Target, a bacterial nucleoside triphosphate pyrophosphatase: MSTLILASASPQRKTLLEGLGLAFTVCPSAAEESLCTETDPVCRATVLARMKAEDVRVRHPDAWVLGCDTLVVSSSGTLLEKPVDAEDARRMLRLQSASASTVHSTLCLLSPEGESFEGISSSTVHFTTLADEQIEWWISTGEWKDRSGSFQIDGKGQLMIEKLEGDWSGVVGLPVFLLGDLFFQVGFSIQDFGKVDIFAG

Starting minibinder, 75 residues: LARRRSSKSRSPFARDRSRKEIKKIAKLIVKAAKKHGISVDEKYVERMLKEYLEDLSDLAIAANAFLQYLKRAAQ

In silico complex, binder last:
Amino acid sequence: MSTLILASASPQRKTLLEGLGLAFTVCPSAAEESLCTETDPVCRATVLARMKAEDVRVRHPDAWVLGCDTLVVSSSGTLLEKPVDAEDARRMLRLQSASASTVHSTLCLLSPEGESFEGISSSTVHFTTLADEQIEWWISTGEWKDRSGSFQIDGKGQLMIEKLEGDWSGVVGLPVFLLGDLFFQVGFSIQDFGKVDIFAG
Amino acid sequence: LARRRSSKSRSPFARDRSRKEIKKIAKLIVKAAKKHGISVDEKYVERMLKEYLEDLSDLAIAANAFLQYLKRAAQ
């Protein structure tokens, strides 16, 4: 019997996946991300998604495992991961003010046999000019925590973002259209979504 | 920790690693293990990482697999 496991602790990814009507469980990855030495953002996000999925699959050899990673790159090419504190978040917001950031969200779907199905969703987020007062307002909301680039596009975060080019769900952290493409590669069609357990034997 | 990859086209970032790169990653493993209360010899890690690379094509994945093995063995 096979099940689907989301190898992520992200509540946003869980919510997006739930919205598809899929049956799944959550098992956050224990992968040590510092062991990834890739510096190219696309390569790095791809390797990190794979690392997270493989880490969980080894512990759940009969399951399908979905790994994810989301990286933000400023217009100057600076990689913006999750902020370590509020000062780091301020730094990231200043780098993105009045400019465009690229958000790369990668997926790795692993079969129980270890076959991988991977892809990347890349989007552009255009920030308005952020005065110091607006940055402090955002910091006070706490919504910068645990988010690559120190922002959320949904909710209050939309007040900072003038324009999105790409996949909204990819900016949130789980690119739904790309996931559909990966499921198609493993034999599932769009009309199979919403069934009780499409991965059960 | 043997795993099989089904297709090279699905793992474009897998690469052969030089001995210099294996040494660099071994240092990262020693550092990560120390954060988890594990003391391990760097030369031993280098040797074990080389053995895992035969079964794994991506150094980052191999390195993480070895670190998780060390964590289980220390329990």

The site combined two parts of the target: a stretch from Ala30 to Thr37, mostly loop with Leu35 on a short helical turn, and a helix presenting Val47, Arg50, Met51, Glu54, Asp55 and Val58. The binder's third helix spanned both, using Ala60, Ile61, Ala63, Asn64, Leu67 and Gln68, while its first helix lay beside target Glu32 and Leu35. The structures were computed, not measured, so every effect on binding is a prediction. Each trial was made on, and compared with, the best design so far, called the reference.

## Trial 1: Positions 10 and 57

Arg10Ser/Ser57Asp ranked far higher than the starting design and became the reference. Neither loop position had held a steady contact, and Ser10 still had none, but Asp57 formed a salt bridge with target Arg50. Binder Asp58 also settled against target Val47, while binder Lys35 lost its salt bridge to target Glu32. The new charge pair seemed the likeliest source of the gain, although neither change was tested alone.

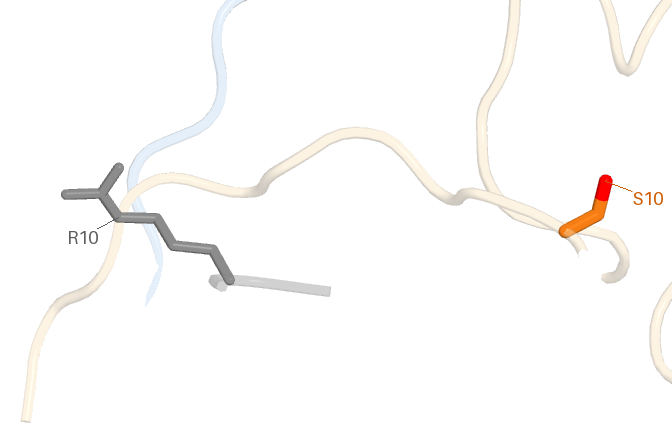
Arg10Ser, with the old binder laid onto the new pose, the old side chain gray and the new one orange; target residues, blue in the close-ups, are too distant to appear here. These views use one predicted model apiece and draw its polar contacts as dashes; the text goes by what most predictions agree on, which may be fewer bonds.

## Trial 2: Positions 2, 29 and 58

Ala2Pro/Ile29Val/Asp58Asn was predicted to be beneficial, and all three changes were carried forward. Pro2 gave up the alanine's marginal contacts, Val29 grazed target Leu35 as the isoleucine had, and Asn58 stayed against target Val47. The pose shifted, bringing binder Phe13 onto target Thr46, Val47 and Arg50. Removing a negative charge beside binder Asp57 may have helped, but no single change could be credited.

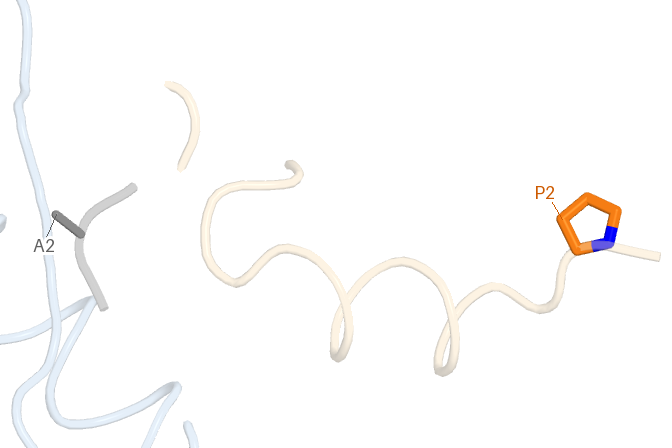
Ala2Pro, with the old binder superposed on the new pose and no target residue near enough to draw.

## Trial 3: Position 28

Leu28Phe ranked lower and was dropped. On the binder's first helix, the leucine had only brushed target Ser34, Leu35 and Thr37, whereas the ring rested on Thr37. Binder Arg4 also reached target Glu115, but binder Phe13 left target Val47. An aromatic side chain may have fitted this edge less comfortably, though the contacts gave no clear reason.

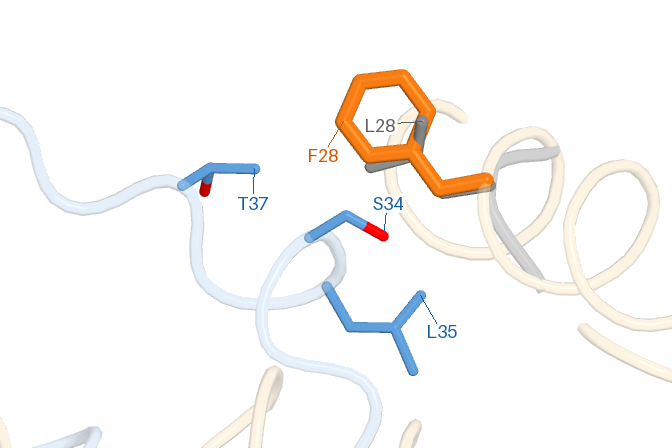
Leu28Phe beside target Ser34, Leu35 and Thr37.

## Trial 4: Positions 25, 61 and 68

With Ile25His/Ile61Ser/Gln68Tyr the design ranked far worse, and the reference stood. Binder Ile61 had nestled among target Arg50, Met51 and Glu54, which serine scarcely reached. Tyr68 exchanged the glutamine's hydrogen bond to the target Ala30 backbone for contact with target Val58 and Arg59, and His25 leaned on target Thr37 in a shifted pose. Losing the nonpolar bulk at 61 and the hydrogen bond at 68 could each have been costly.

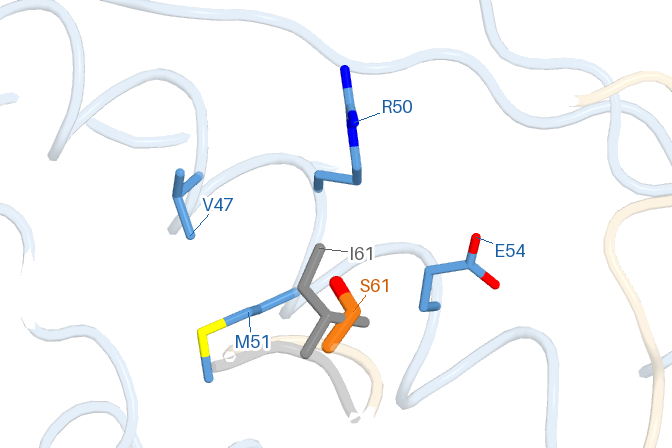
Ile61Ser with target Val47, Arg50, Met51 and Glu54.

## Trial 5: Position 25

Ile25Val ranked better and gave the next reference. Both side chains made only glancing contact with target Leu35 and Thr37. The pose moved, however, so that binder Leu28 sat against target Leu35 and binder Phe13 came away from target Thr46, Val47 and Arg50. Valine keeps isoleucine's branching with one carbon fewer, which perhaps let the first helix seat more favorably.

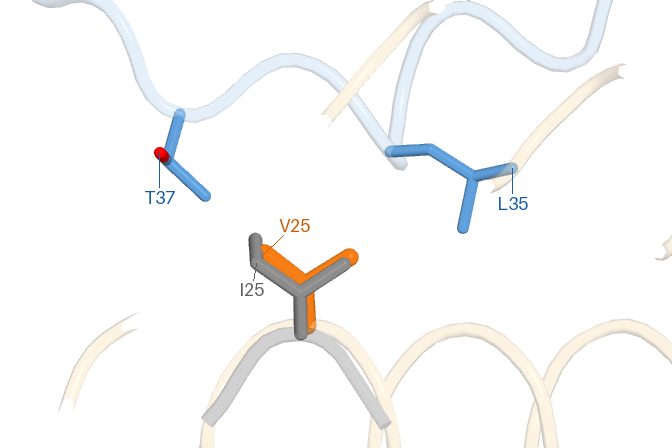
Ile25Val near target Leu35 and Thr37.

## Trial 6: Position 61

Ile61Arg was predicted to be strongly deleterious and was not kept. The isoleucine had lain against target Arg50, Met51 and Glu54, but with arginine the binder could not be placed reliably. A long, positively charged side chain presumably suited neither the nonpolar Met51 nor the like charge of Arg50, even with Glu54 nearby.

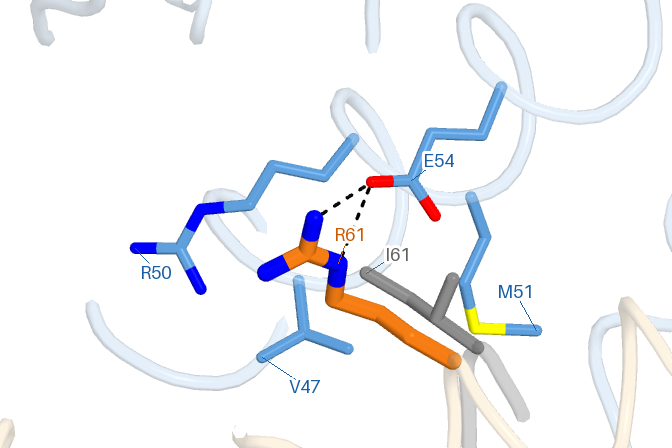
Ile61Arg among target Val47, Arg50, Met51 and Glu54.

## Trial 7: Positions 60 and 72

The pair Ala60Met/Arg72Ile ranked lower, leaving the reference in place. Where binder Ala60 had met only target Cys36, methionine also spread over Leu35, Thr37, Glu38 and Val47. Ile72 lost the arginine's faint contact with target Val58. As the pose shifted, binder Asn58 parted from target Val47 and binder Asn64 from target Met51. The methionine may have wedged the third helix out of position, gaining contacts at its neighbors' expense.

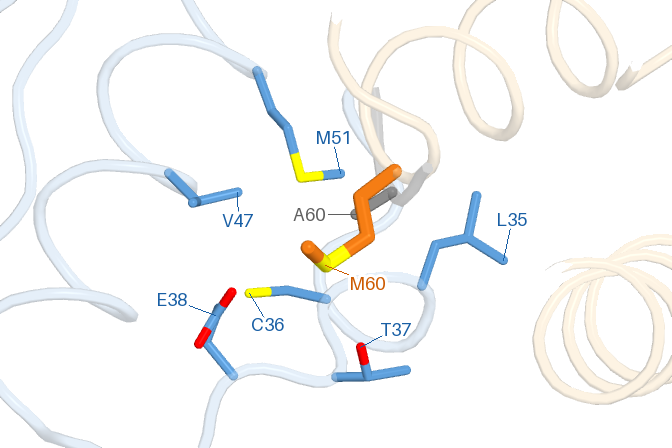
Ala60Met with target Leu35, Cys36, Thr37, Glu38, Val47 and Met51.

## Trial 8: Positions 64 and 72

Asn64His/Arg72Ala ranked far lower and was set aside. Binder Asn64 had linked the two parts of the site, hydrogen bonding to the backbone of target Glu32 and to target Asp55. Histidine kept the bond to Asp55 but lost the one to the backbone, and Ala72 fell short of target Val58. In the altered pose, binder Gln68 also lost its backbone bond, and binder Ile61 and Leu67 slipped off target Glu54 and Leu35, respectively. The ring probably could not reproduce the compact amide's geometry.

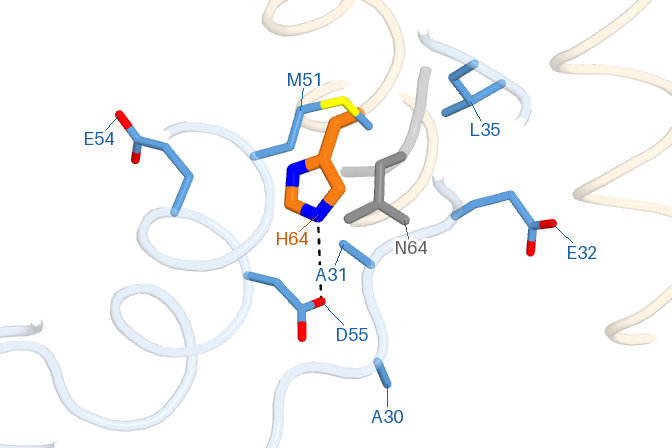
Asn64His surrounded by target Ala30, Ala31, Glu32, Leu35, Met51, Glu54 and Asp55.

## Trial 9: Positions 2 and 58

Pro2Gln/Asn58Ile ranked far worse, so neither change was retained. Gln2 just reached target Glu113, and Ile58 lay on target Val47 as the asparagine had. The pose shifted and binder Lys35 paired with target Glu32 again. These contacts did not explain so large a drop. One possibility was that the loop before the third helix needed a backbone shape that asparagine adopts more easily than isoleucine.

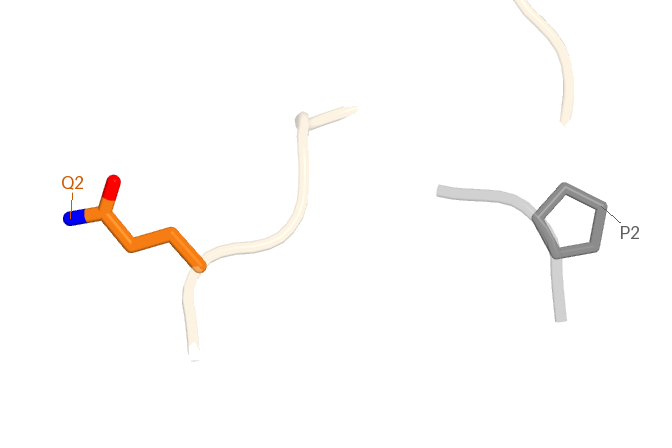
Pro2Gln, with the old binder overlaid on the new pose and no target residue within drawing range.

## Trial 10: Position 58

On its own, Asn58Phe was predicted to be highly deleterious, and the reference was unchanged. Asparagine had rested on target Val47, whereas the phenylalanine variant gave no trustworthy arrangement of the complex. Together with the isoleucine result, this suggested that the loop position tolerated hydrophobic bulk poorly, despite its nonpolar partner.

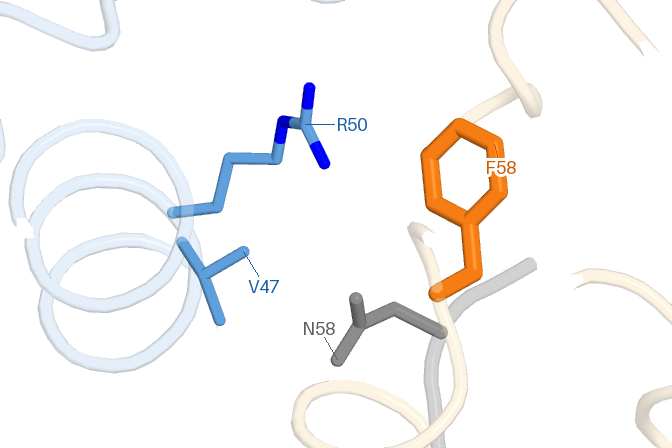
Asn58Phe next to target Val47 and Arg50.

## Trial 11: Positions 25 and 28

Val25Ile/Leu28Lys ranked worse and was discarded. The restored Ile25 skimmed target Leu35, while Lys28 lay on target Thr37 instead of covering Leu35 as the leucine had. The reference's hydrogen bond from binder Glu21 to target Thr37 also disappeared. Since isoleucine at 25 had already ranked below valine, the lysine's share of the loss was uncertain.

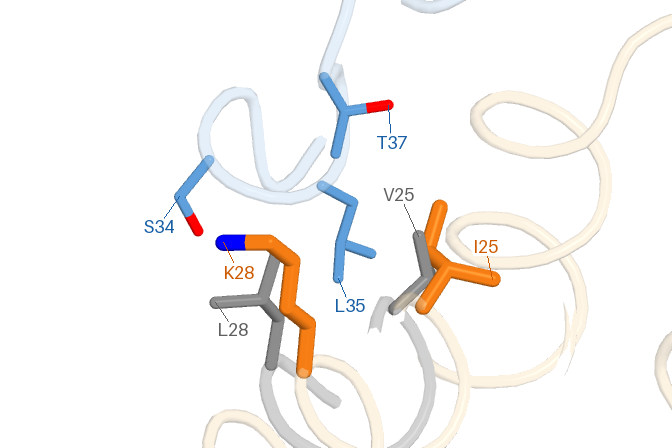
Val25Ile/Leu28Lys alongside target Ser34, Leu35 and Thr37.

## Trial 12: Positions 64 and 68

The variant carrying Asn64His/Gln68Phe ranked far lower and went no further. His64 touched target Ala31 and Asp55 but made neither of the asparagine's hydrogen bonds. Phe68, whose ring cannot replace the glutamine's bond to the target Ala30 backbone, lay against target Val58. The pose moved, and binder Leu67 again left target Leu35. Aromatic contact appeared to be a poor substitute for these amides' directed bonds.

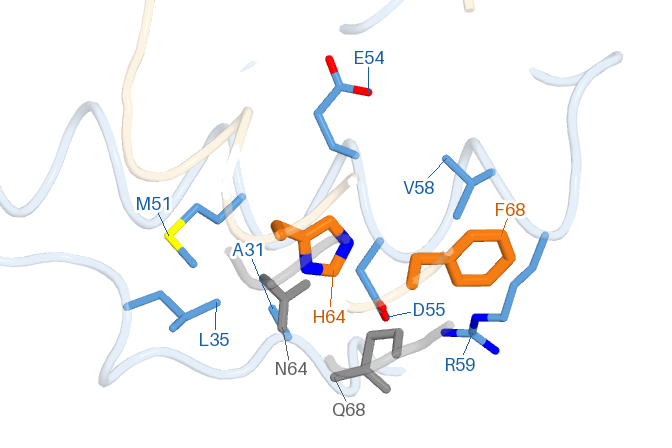
Asn64His/Gln68Phe with target Ala31, Leu35, Met51, Glu54, Asp55, Val58 and Arg59.

## Trial 13: Positions 1, 61 and 64

Leu1Met/Ile61Thr/Asn64Glu was predicted to be severely deleterious, and the reference held. No dependable pose emerged, so only the old contacts offered clues. Binder Leu1 had had no steady partner, which pointed toward the other changes. Threonine would offer target Met51 less nonpolar surface, and glutamate would put a negative charge beside target Asp55.

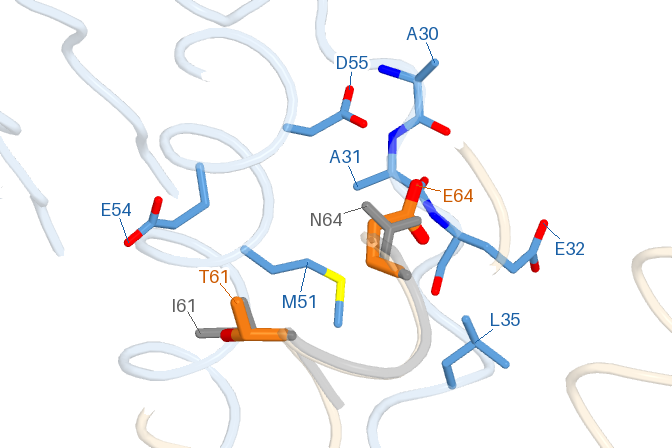
Ile61Thr/Asn64Glu, with the variant laid onto the earlier design's pose, near target Ala30, Ala31, Glu32, Leu35, Met51, Glu54 and Asp55.

## Trial 14: Positions 1, 2 and 17

Leu1Val/Pro2Ala/Arg17Tyr was predicted to be roughly neutral and was not adopted. None of these positions engaged the target steadily, before or after. Binder Pro12 picked up target Val47 and binder Phe13 met target Thr46 and Val47, while binder Glu21 lost its bond to target Thr37. Contacts from Phe13 had now come and gone without tracking the ranking, so they probably mattered little.

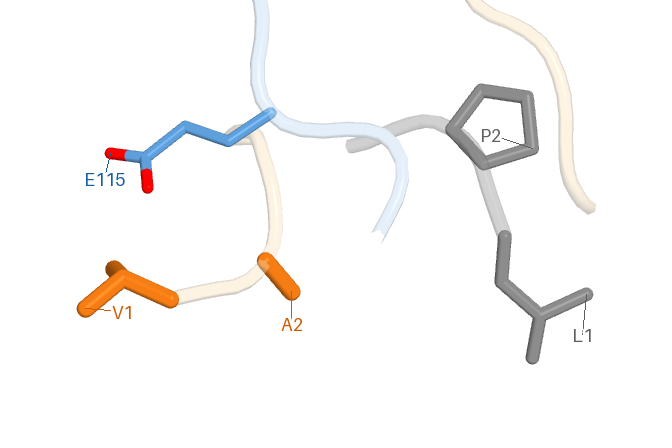
Leu1Val/Pro2Ala near target Glu115, with the old binder superposed on the new pose.

## Trial 15: Positions 1, 3 and 28

With Leu1Ile/Arg3Lys/Leu28Ser the design ranked lower, and the changes were dropped. Binder positions 1 and 3 remained without steady contacts. In a shifted pose, Ser28 only grazed target Leu35, against which the leucine had fitted. Loss of that hydrophobic contact was the simplest explanation, though the change was not isolated.

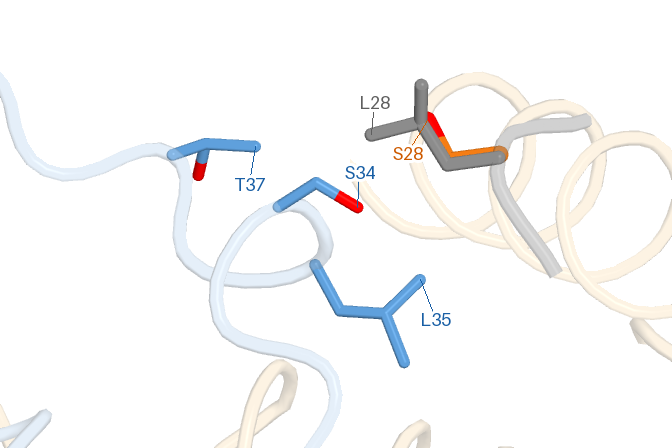
Leu28Ser facing target Ser34, Leu35 and Thr37.

## The final design and what the target favored

The best design came from trial 5. It carried Ala2Pro/Arg10Ser/Ile25Val/Ile29Val/Ser57Asp/Asp58Asn, ranked far higher than the start and had a confidently predicted interface.

Final sequence: LPRRRSSKSSSPFARDRSRKEIKKVAKLVVKAAKKHGISVDEKYVERMLKEYLEDLDNLAIAANAFLQYLKRAAQ

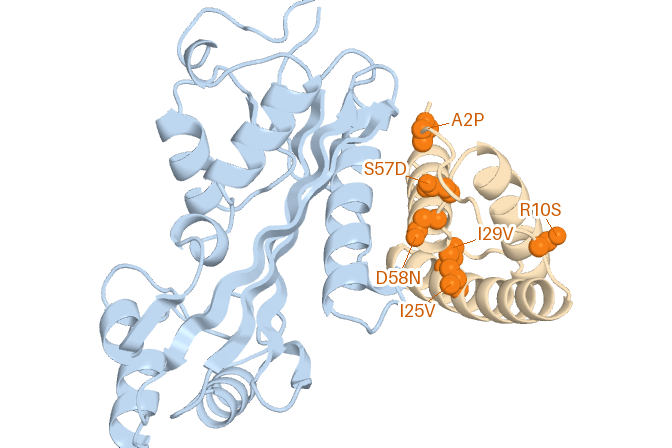
The whole final complex, with the target pale blue, the binder pale orange and the side chains that differ from the start as orange spheres.

The predictions favored an interface carried by the binder's third helix. Position 61 suited a branched hydrophobic side chain, isoleucine, against target Arg50, Met51 and Glu54. Amides suited 64 and 68, with Asn64 bonding to target Asp55 and the Glu32 backbone, and Gln68 to the target Ala30 backbone. A small Ala60 met target Cys36, while binder Ala63 and Leu67, never varied, covered target Leu35.

In the binder's preceding loop, the models favored an acidic residue at 57 opposite target Arg50 and a compact asparagine at 58 beside target Val47. On its first helix, they preferred valine at 25 and leucine at 28, the latter against target Leu35, with binder Glu21 and Lys24 engaging target Thr37.

The clearest things to avoid, each tested alone, were arginine at binder position 61 and phenylalanine at 58 or, less severely, 28. Combined changes also argued against small polar residues at 61, histidine or glutamate at 64, aromatics at 68, methionine at 60, isoleucine at 58, and lysine or serine at 28. Overall, the predictions favored close fit and intact hydrogen bonds over larger side chains that touched more of the target.